# Tuning a minibinder against a YhcG N-terminal domain-containing protein

The target was a YhcG N-terminal domain-containing protein.

Target sequence: MKKTEKENYLMNKPMENRDIFKEISGLIEQARRKVAAAINDEMVVLYWNIGKTIKEEIMKADRAEYGRQIVQSLTAQLVPRYGRGFSVQNLWHMVKFYEVYPILSAVRREFSVQTAHLKLDAKN

Starting binder: SEEEEIERLIRSVKQQMKELEEEKEDYMARIAGGSSSSSDEETITFIDNFLQILQRLLHALENRLRRLRQ

The two are predicted to dock like this:
């Protein structure tokens, strides 16, 4: 292999306009989506456990008035520390979330199952 | 039956999503009216996060129902 021809070929090679800005932007956006998905997964577990904790406390007294008092007291304490997303209405949504699916391991399985990755015995 | 239980869960998830969407629209109307506060924007963000979680649950339940009916 002739070094001079190789060097001339490389120097005269058409410039491919590698857009490193678009490549780096793509890497940033992909990482942001992965972080958002991981946060969302942790929020599933968090909201489920908050709903469970509230429901179990309400069941101690078996009174609707007690449940309202508990949730109002929690909001008054949580919002100053963790933000206004822990409103009374949102705490009740977390309770409903737990009631819909009261087994955490089943919730985690449903969220992590992907059809393309499942063993499909009936496919063949 | 498992199919009937999954159908019940799907209805419950859809109902909760509808309630959250209506709450979100109420907050959006306040913002469009020019009376928004930072607490309204935080609440909308929280509702959107919750809707995303419920949408994932709904999709998982619908996929499971499809498999049972095959």
């Amino acid at each position: 292999m002739k070094k001079t021809e190789k060097e001339n070929y490389l120097m005269n090679k058409p410039m491919e306009n590698r857009d490193i800005f678009k490549e780096i932007s793509g890497l940033i956006e992909q990482a942001r989506r992965k972080v958002a998905a991981a946060i969302n997964d942790e929020m599933v577990v968090l909201y489920w456990n908050i709903g469970k904790t509230i429901k179990e406390e309400i069941m101690k007294a078996d009174r609707a008035e007690y449940g309202r008092q508990i949730v109002q007291s929690l909001t008054a304490q949580l919002v100053p520390r963790y933000g206004r997303g822990f409103s009374v209405q949102n705490l009740w949504h977390m309770v409903k979330f737990y009631e819909v699916y009261p087994i955490l391991s089943a919730v985690r399985r449903e969220f992590s199952v992907q059809t393309a990755h499942l063993k499909l015995d009936a496919k063949n | 039956s498992e199919e009937e239980e999954i159908e019940r869960l799907i209805r419950s998830v859809k109902q909760q999503m509808k309630e959250l969407e209506e709450e979100k629209e109420d907050y959006m109307a306040r913002i469009a009216g020019g009376s928004s506060s930072s607490s309204d924007e935080e609440t909308i963000t929280f509702i959107d996060n919750f809707l995303q979680i419920l949408q994932r649950l709904l999709h998982a339940l619908e996929n499971r129902l499809r498999r049972l009916r095959q």

All structures and binding outcomes described here were computed, not measured.

## Round 1

Three substitutions were made in the binder's second helix: glutamate 42 to glutamine, phenylalanine 46 to leucine and leucine 54 to lysine. Glu42 had hydrogen-bonded to the backbone of target Arg84, Phe46 had rested against target Tyr47, Gly85, Phe86, Asn90 and Met94, and Leu54 against target Phe97.

Predicted affinity fell sharply, and the starting design remained the running best. The variant could not be placed reliably on the target. Shrinking one hydrophobic side chain and charging another probably both hurt.

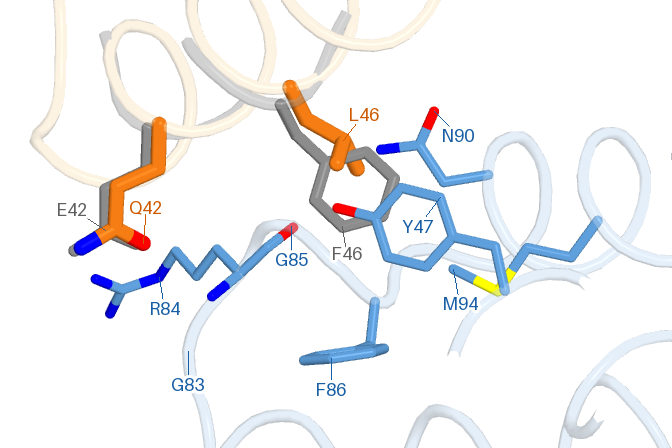
Binder phenylalanine 46 to leucine and glutamate 42 to glutamine, overlaid on the earlier pose near target Tyr47, Arg84 and Met94, with old side chains gray, new ones orange and target residues blue. In every panel, a dashed line is a polar contact in that particular model; the description keeps to bonds found in a majority of the models.

## Round 2

Binder threonine 43 to aspartate was paired with asparagine 49 to arginine. Thr43 had only grazed target Arg84 and Asn90, and Asn49 target Asn40 and Tyr47.

The pair was predicted to stabilize the complex and became the running best. Asp43 formed a salt bridge with target Arg84 and Arg49 lay against target Met43, although Glu42 lost its backbone hydrogen bond. Either new contact could explain the gain.

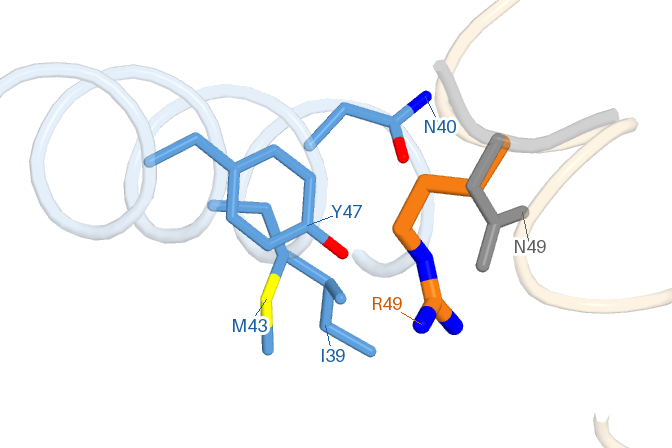
Binder asparagine 49 to arginine, with target Ile39, Asn40, Met43 and Tyr47.

## Round 3

The binder substitutions were glutamine 52 to tyrosine, alanine 60 to tryptophan and arginine 64 to valine. Gln52 had brushed target Asn40, while Ala60 touched target Glu110 and Arg64 formed a salt bridge with it.

Together they were computed to be highly unfavorable and were dropped. No dependable binding pose emerged. Tryptophan may have been too bulky, and valine cannot pair with a charge.

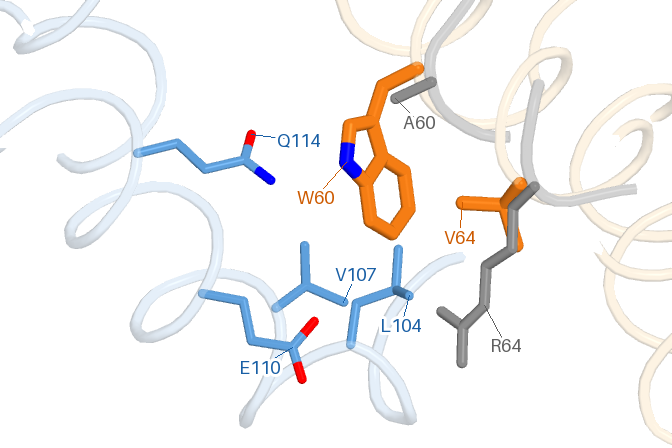
Binder alanine 60 to tryptophan and arginine 64 to valine, with target Val107, Glu110 and Gln114.

## Round 4

In the binder's first helix, leucine 9 was changed to glutamine. The leucine had leaned on target Tyr101.

Predicted affinity rose, and the substitution was kept. Gln9 contacted target Val100 and hydrogen-bonded to its backbone, which leucine's side chain cannot do and which probably helped. Binder Ile53 and Leu57 also gained contact with target Phe97, while the Arg64 salt bridge disappeared.

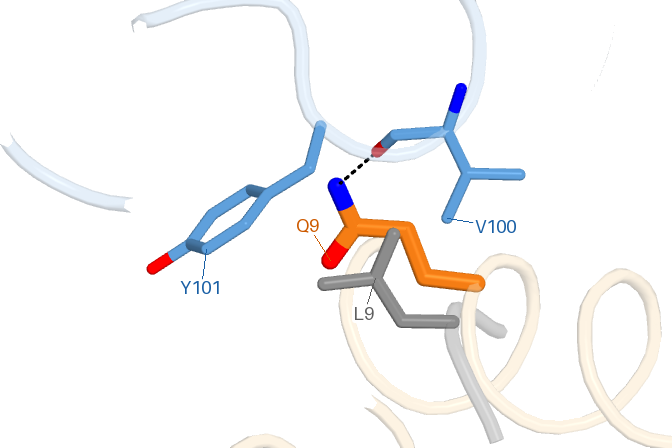
Binder leucine 9 to glutamine, with target Val100 and Tyr101.

## Round 5

Binder valine 13 to threonine came with serine 39 to aspartate. Val13 had touched target Val100, and Ser39 target Arg84.

The combination was computed to be favorable and was carried forward. Threonine, shaped like valine but bearing a hydroxyl, hydrogen-bonded to target Tyr101. Asp39 lay against target Arg84, and binder Arg49 gained a hydrogen bond to target Asn40. The added polar contacts plausibly helped, but neither substitution was tested alone.

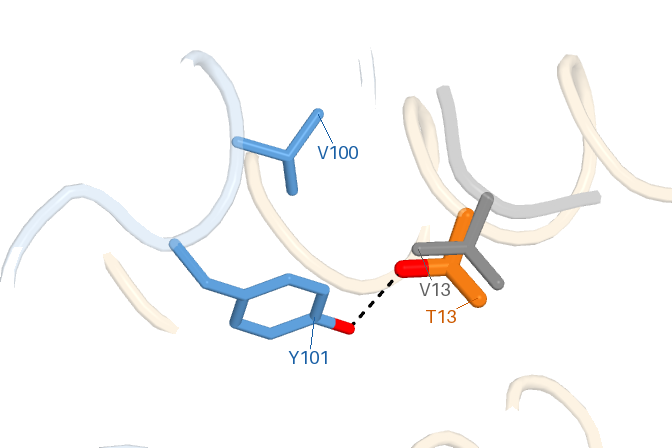
Binder valine 13 to threonine, with target Val100 and Tyr101.

## Round 6

This round changed binder glutamate 19 to glutamine and phenylalanine 50 to proline. Glu19 had scarcely reached target His93, whereas Phe50 nestled among target Tyr47, His93, Met94 and Phe97.

The changes were predicted to destabilize the complex severely and were discarded. The model found no trustworthy arrangement. Proline was the likelier cause, since it removed a large ring and tends to break helices.

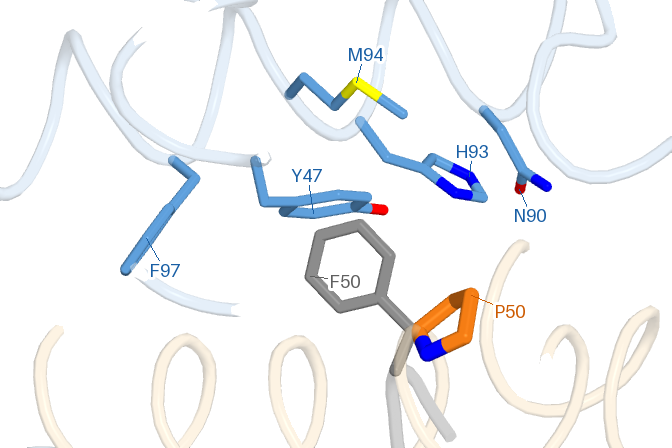
Binder phenylalanine 50 to proline, with target Tyr47, His93, Met94 and Phe97.

## Round 7

Binder aspartate 39 became tyrosine and isoleucine 53 became arginine. Asp39 had contacted target Arg84, and Ile53 target Val44 and Tyr47.

Predicted affinity fell steeply, so the running best stood. The variant's position was uncertain, but a long, charged arginine probably suited that hydrophobic patch poorly.

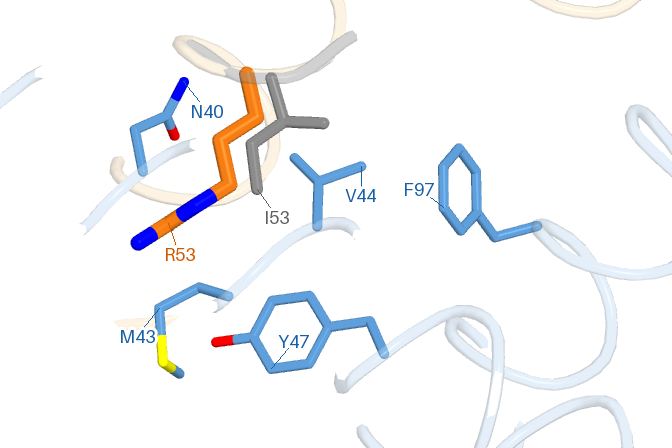
Binder isoleucine 53 to arginine, with target Met43, Val44, Tyr47 and Phe97.

## Round 8

Binder isoleucine 31 to leucine accompanied phenylalanine 46 to methionine. Ile31 had no consistent target contact, while Phe46 touched target Tyr47, Gly85, Asn90 and Met94.

This pair was computed to be strongly unfavorable and was set aside. Leu31 likewise made no lasting contact. Met46 lost target Asn90 and Met94, suggesting that a flexible chain filled the site less well than a ring. A new salt bridge from binder Asp39 to target Arg84 did not compensate.

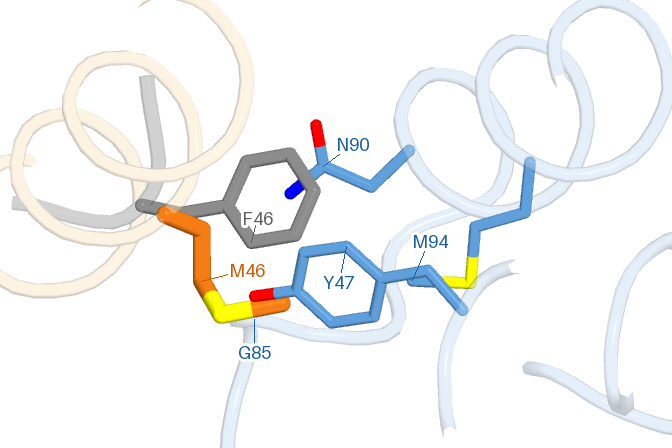
Binder phenylalanine 46 to methionine, with target Tyr47, Gly85, Asn90 and Met94.

## Round 9

The binder received glutamate 23 to glycine, isoleucine 53 to tyrosine and leucine 54 to alanine. Glu23 had touched target Gln89 and hydrogen-bonded to target His93. Ile53 had contacted target Val44 and Tyr47, and Leu54 target Phe97.

A large fall in predicted affinity ruled the variant out, and no credible pose was found. Glycine and alanine stripped away contacting atoms, and tyrosine may have crowded its site.

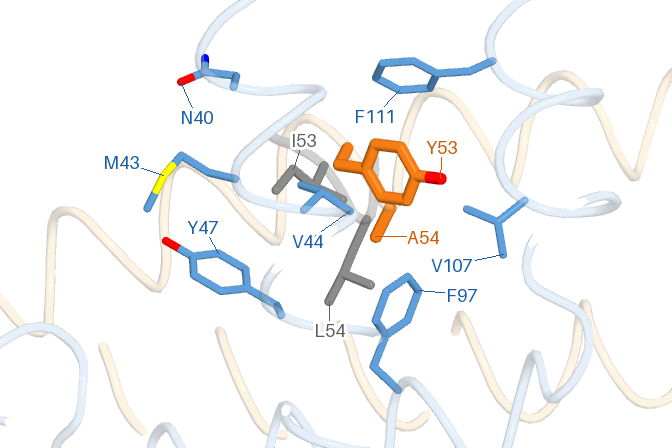
Binder isoleucine 53 to tyrosine and leucine 54 to alanine, with target Val44, Tyr47, Phe97 and Phe111.

## Round 10

Binder aspartate 39 to leucine was combined with glutamate 42 to glutamine. Both old residues had lain against target Arg84.

Predicted affinity was essentially unchanged, and the running best was retained. Leu39 still touched target Arg84 and Gln42 hydrogen-bonded to its backbone, while binder Arg49 lost its bond to target Asn40. These two charges appeared dispensable, which pointed to the other substitutions as the trouble in round 1.

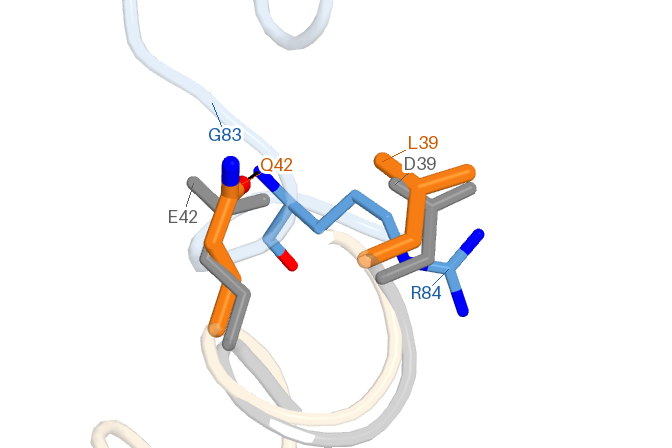
Binder glutamate 42 to glutamine and aspartate 39 to leucine, with target Gly83 and Arg84.

## Round 11

Here binder glutamate 23 went to serine and phenylalanine 50 to aspartate. Glu23 had contacted target Gln89 and His93, and Phe50 target Tyr47, His93, Met94 and Phe97.

The substitutions were predicted to destabilize the complex greatly and were not kept. No convincing docking remained. Aspartate, like proline earlier, probably could not replace the ring's hydrophobic contacts, and serine may have been too short to reach target His93.

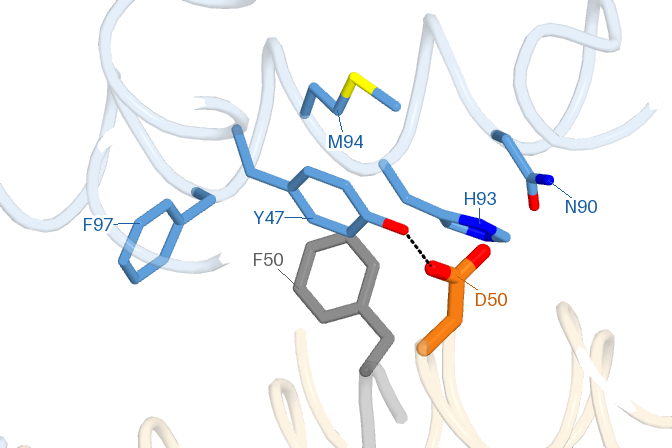
Binder phenylalanine 50 to aspartate, with target Tyr47, His93, Met94 and Phe97.

## Round 12

The binder substitutions were threonine 45 to alanine, alanine 60 to glycine and asparagine 63 to glutamate. Only Ala60 had made steady contact, with target Glu110.

Predicted affinity rose, making this the running best. Ala45 and Glu63 had no regular target partners, and Gly60 merely skimmed target Glu110 and Gln114. Elsewhere, binder Glu42 regained its hydrogen bond to the target Arg84 backbone and Ile53 reached target Asn40. The substituted residues' own contacts did not explain the gain.

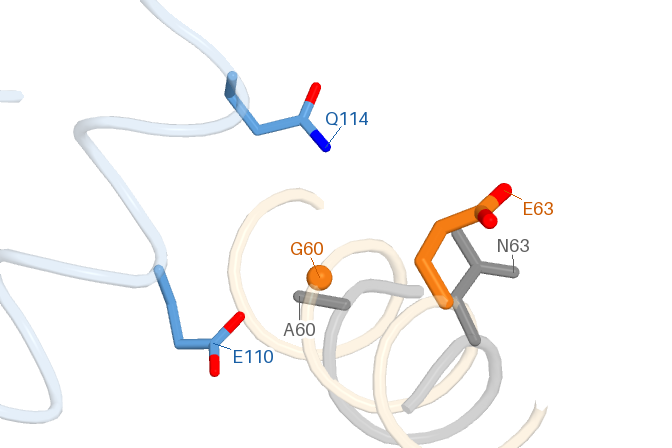
Binder alanine 60 to glycine and asparagine 63 to glutamate, with target Glu110 and Gln114.

## Round 13

Binder glutamine 9 became asparagine, phenylalanine 46 became isoleucine and glutamine 52 became tryptophan. Gln9 had hydrogen-bonded to the target Val100 backbone and Gln52 to target Asn40, while Phe46 touched target Tyr47, Gly85, Asn90 and Met94.

Computed to be very unfavorable, the set was rejected. Asn9 and Trp52 still touched those partners but made neither hydrogen bond, and Ile46 reached only target Arg84 and Gly85. All three losses may have contributed.

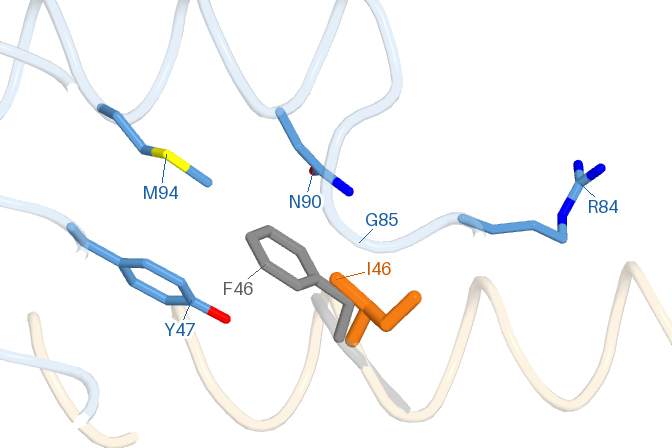
Binder phenylalanine 46 to isoleucine, with target Tyr47, Arg84, Gly85, Asn90 and Met94.

## Round 14

Binder glutamine 16 to glutamate was tried with isoleucine 53 to threonine. Gln16 had hydrogen-bonded to both backbone and side chain of target His93 and touched target Lys96. Ile53 had contacted target Asn40, Met43, Val44, Tyr47 and Phe111.

Predicted affinity fell, and the running best held. Glu16 traded the backbone bond for a salt bridge with target Lys96, while Thr53 kept only target Val44 and Phe111. Lost hydrophobic contact may have outweighed the charge pairing.

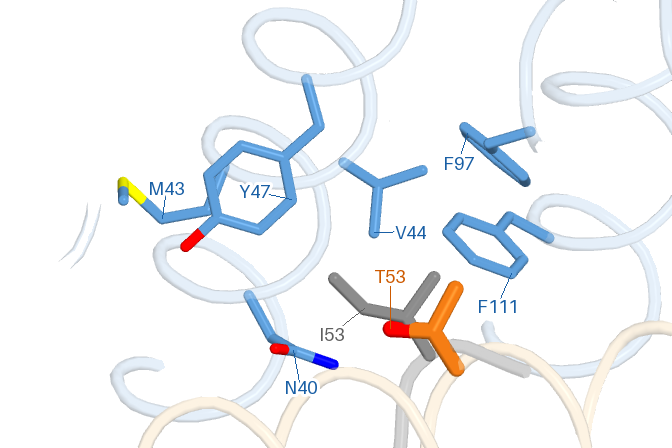
Binder isoleucine 53 to threonine, with target Met43, Val44, Tyr47 and Phe111.

## Round 15

Binder arginine 8 was changed to alanine and leucine 20 to lysine. Arg8 had just brushed target Val100, and Leu20 had rested on target His93.

The pair was predicted to destabilize the complex markedly and was abandoned. Ala8 made no steady contact. Lys20 hydrogen-bonded to target His93, but binder Gln16 lost its bonds to that residue, so lysine may have displaced a better partner.

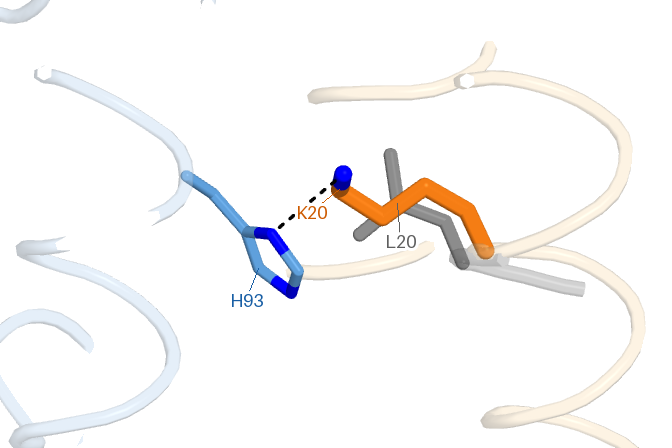
Binder leucine 20 to lysine, with target His93.

## Round 16

Binder glutamate 23, which had touched and hydrogen-bonded to target His93, was changed to tyrosine.

Predicted affinity fell a long way, leaving the running best in place. Tyr23 hardly met target His93 or Lys96, and binder Asp39 and Glu42 lost contact with target Arg84. Along with the glycine and serine variants, this suggested that glutamate's reach and hydrogen bonding helped seat the binder.

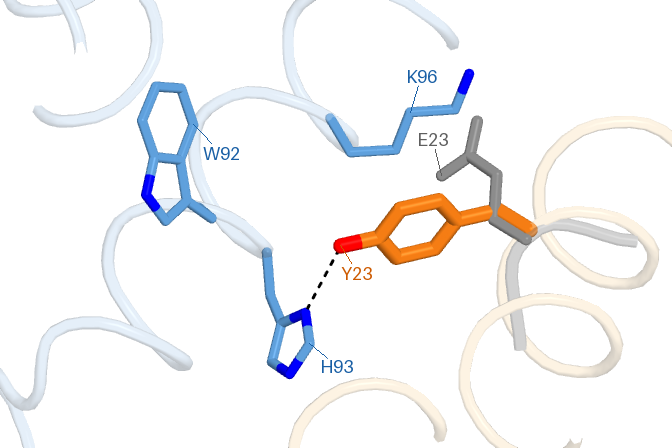
Binder glutamate 23 to tyrosine, with the old binder overlaid on the new pose beside target Trp92, His93 and Lys96.

## The resulting design

The best design came from round 12 and carried the substitutions of rounds 2, 4, 5 and 12. Its interface was modelled with confidence, and its predicted affinity was far above the starting binder's.

Final binder: SEEEEIERQIRSTKQQMKELEEEKEDYMARIAGGSSSSDDEEDIAFIDRFLQILQRLLHGLEERLRRLRQ

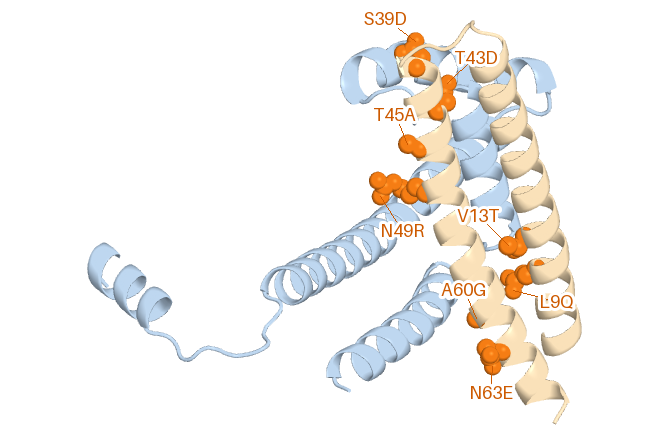
The whole final complex, with the target pale blue, the binder pale orange and side chains that differ from the start as orange spheres.

## What this target wants from a binder

The predictions favored a hydrophobic center on the binder's second helix: aromatic rings at 46 and 50, isoleucine at 53, and leucines at 54 and 57. These covered target Val44, Tyr47, Met94, Phe97 and Phe111. Every variant altering 46, 50, 53 or 54 fared worse, though always alongside other substitutions, and 57 was never varied.

Around that center, the predictions favored well-placed polar groups. Binder Gln9 and Thr13 hydrogen-bonded to the target Val100 backbone and Tyr101, while Gln16 and Glu23 held target His93 with Leu20 between them. Binder Asp43 paired with target Arg84, with positions 39 and 42 appearing more tolerant. Binder Arg49 and Gln52 met target Met43 and Asn40, and the untested Arg56 paired with target Asp41.

The computed results argued against charges, proline or smaller side chains in the hydrophobic center, bulky residues at binder positions 52, 53 and 60, and disturbing the contacts around target His93.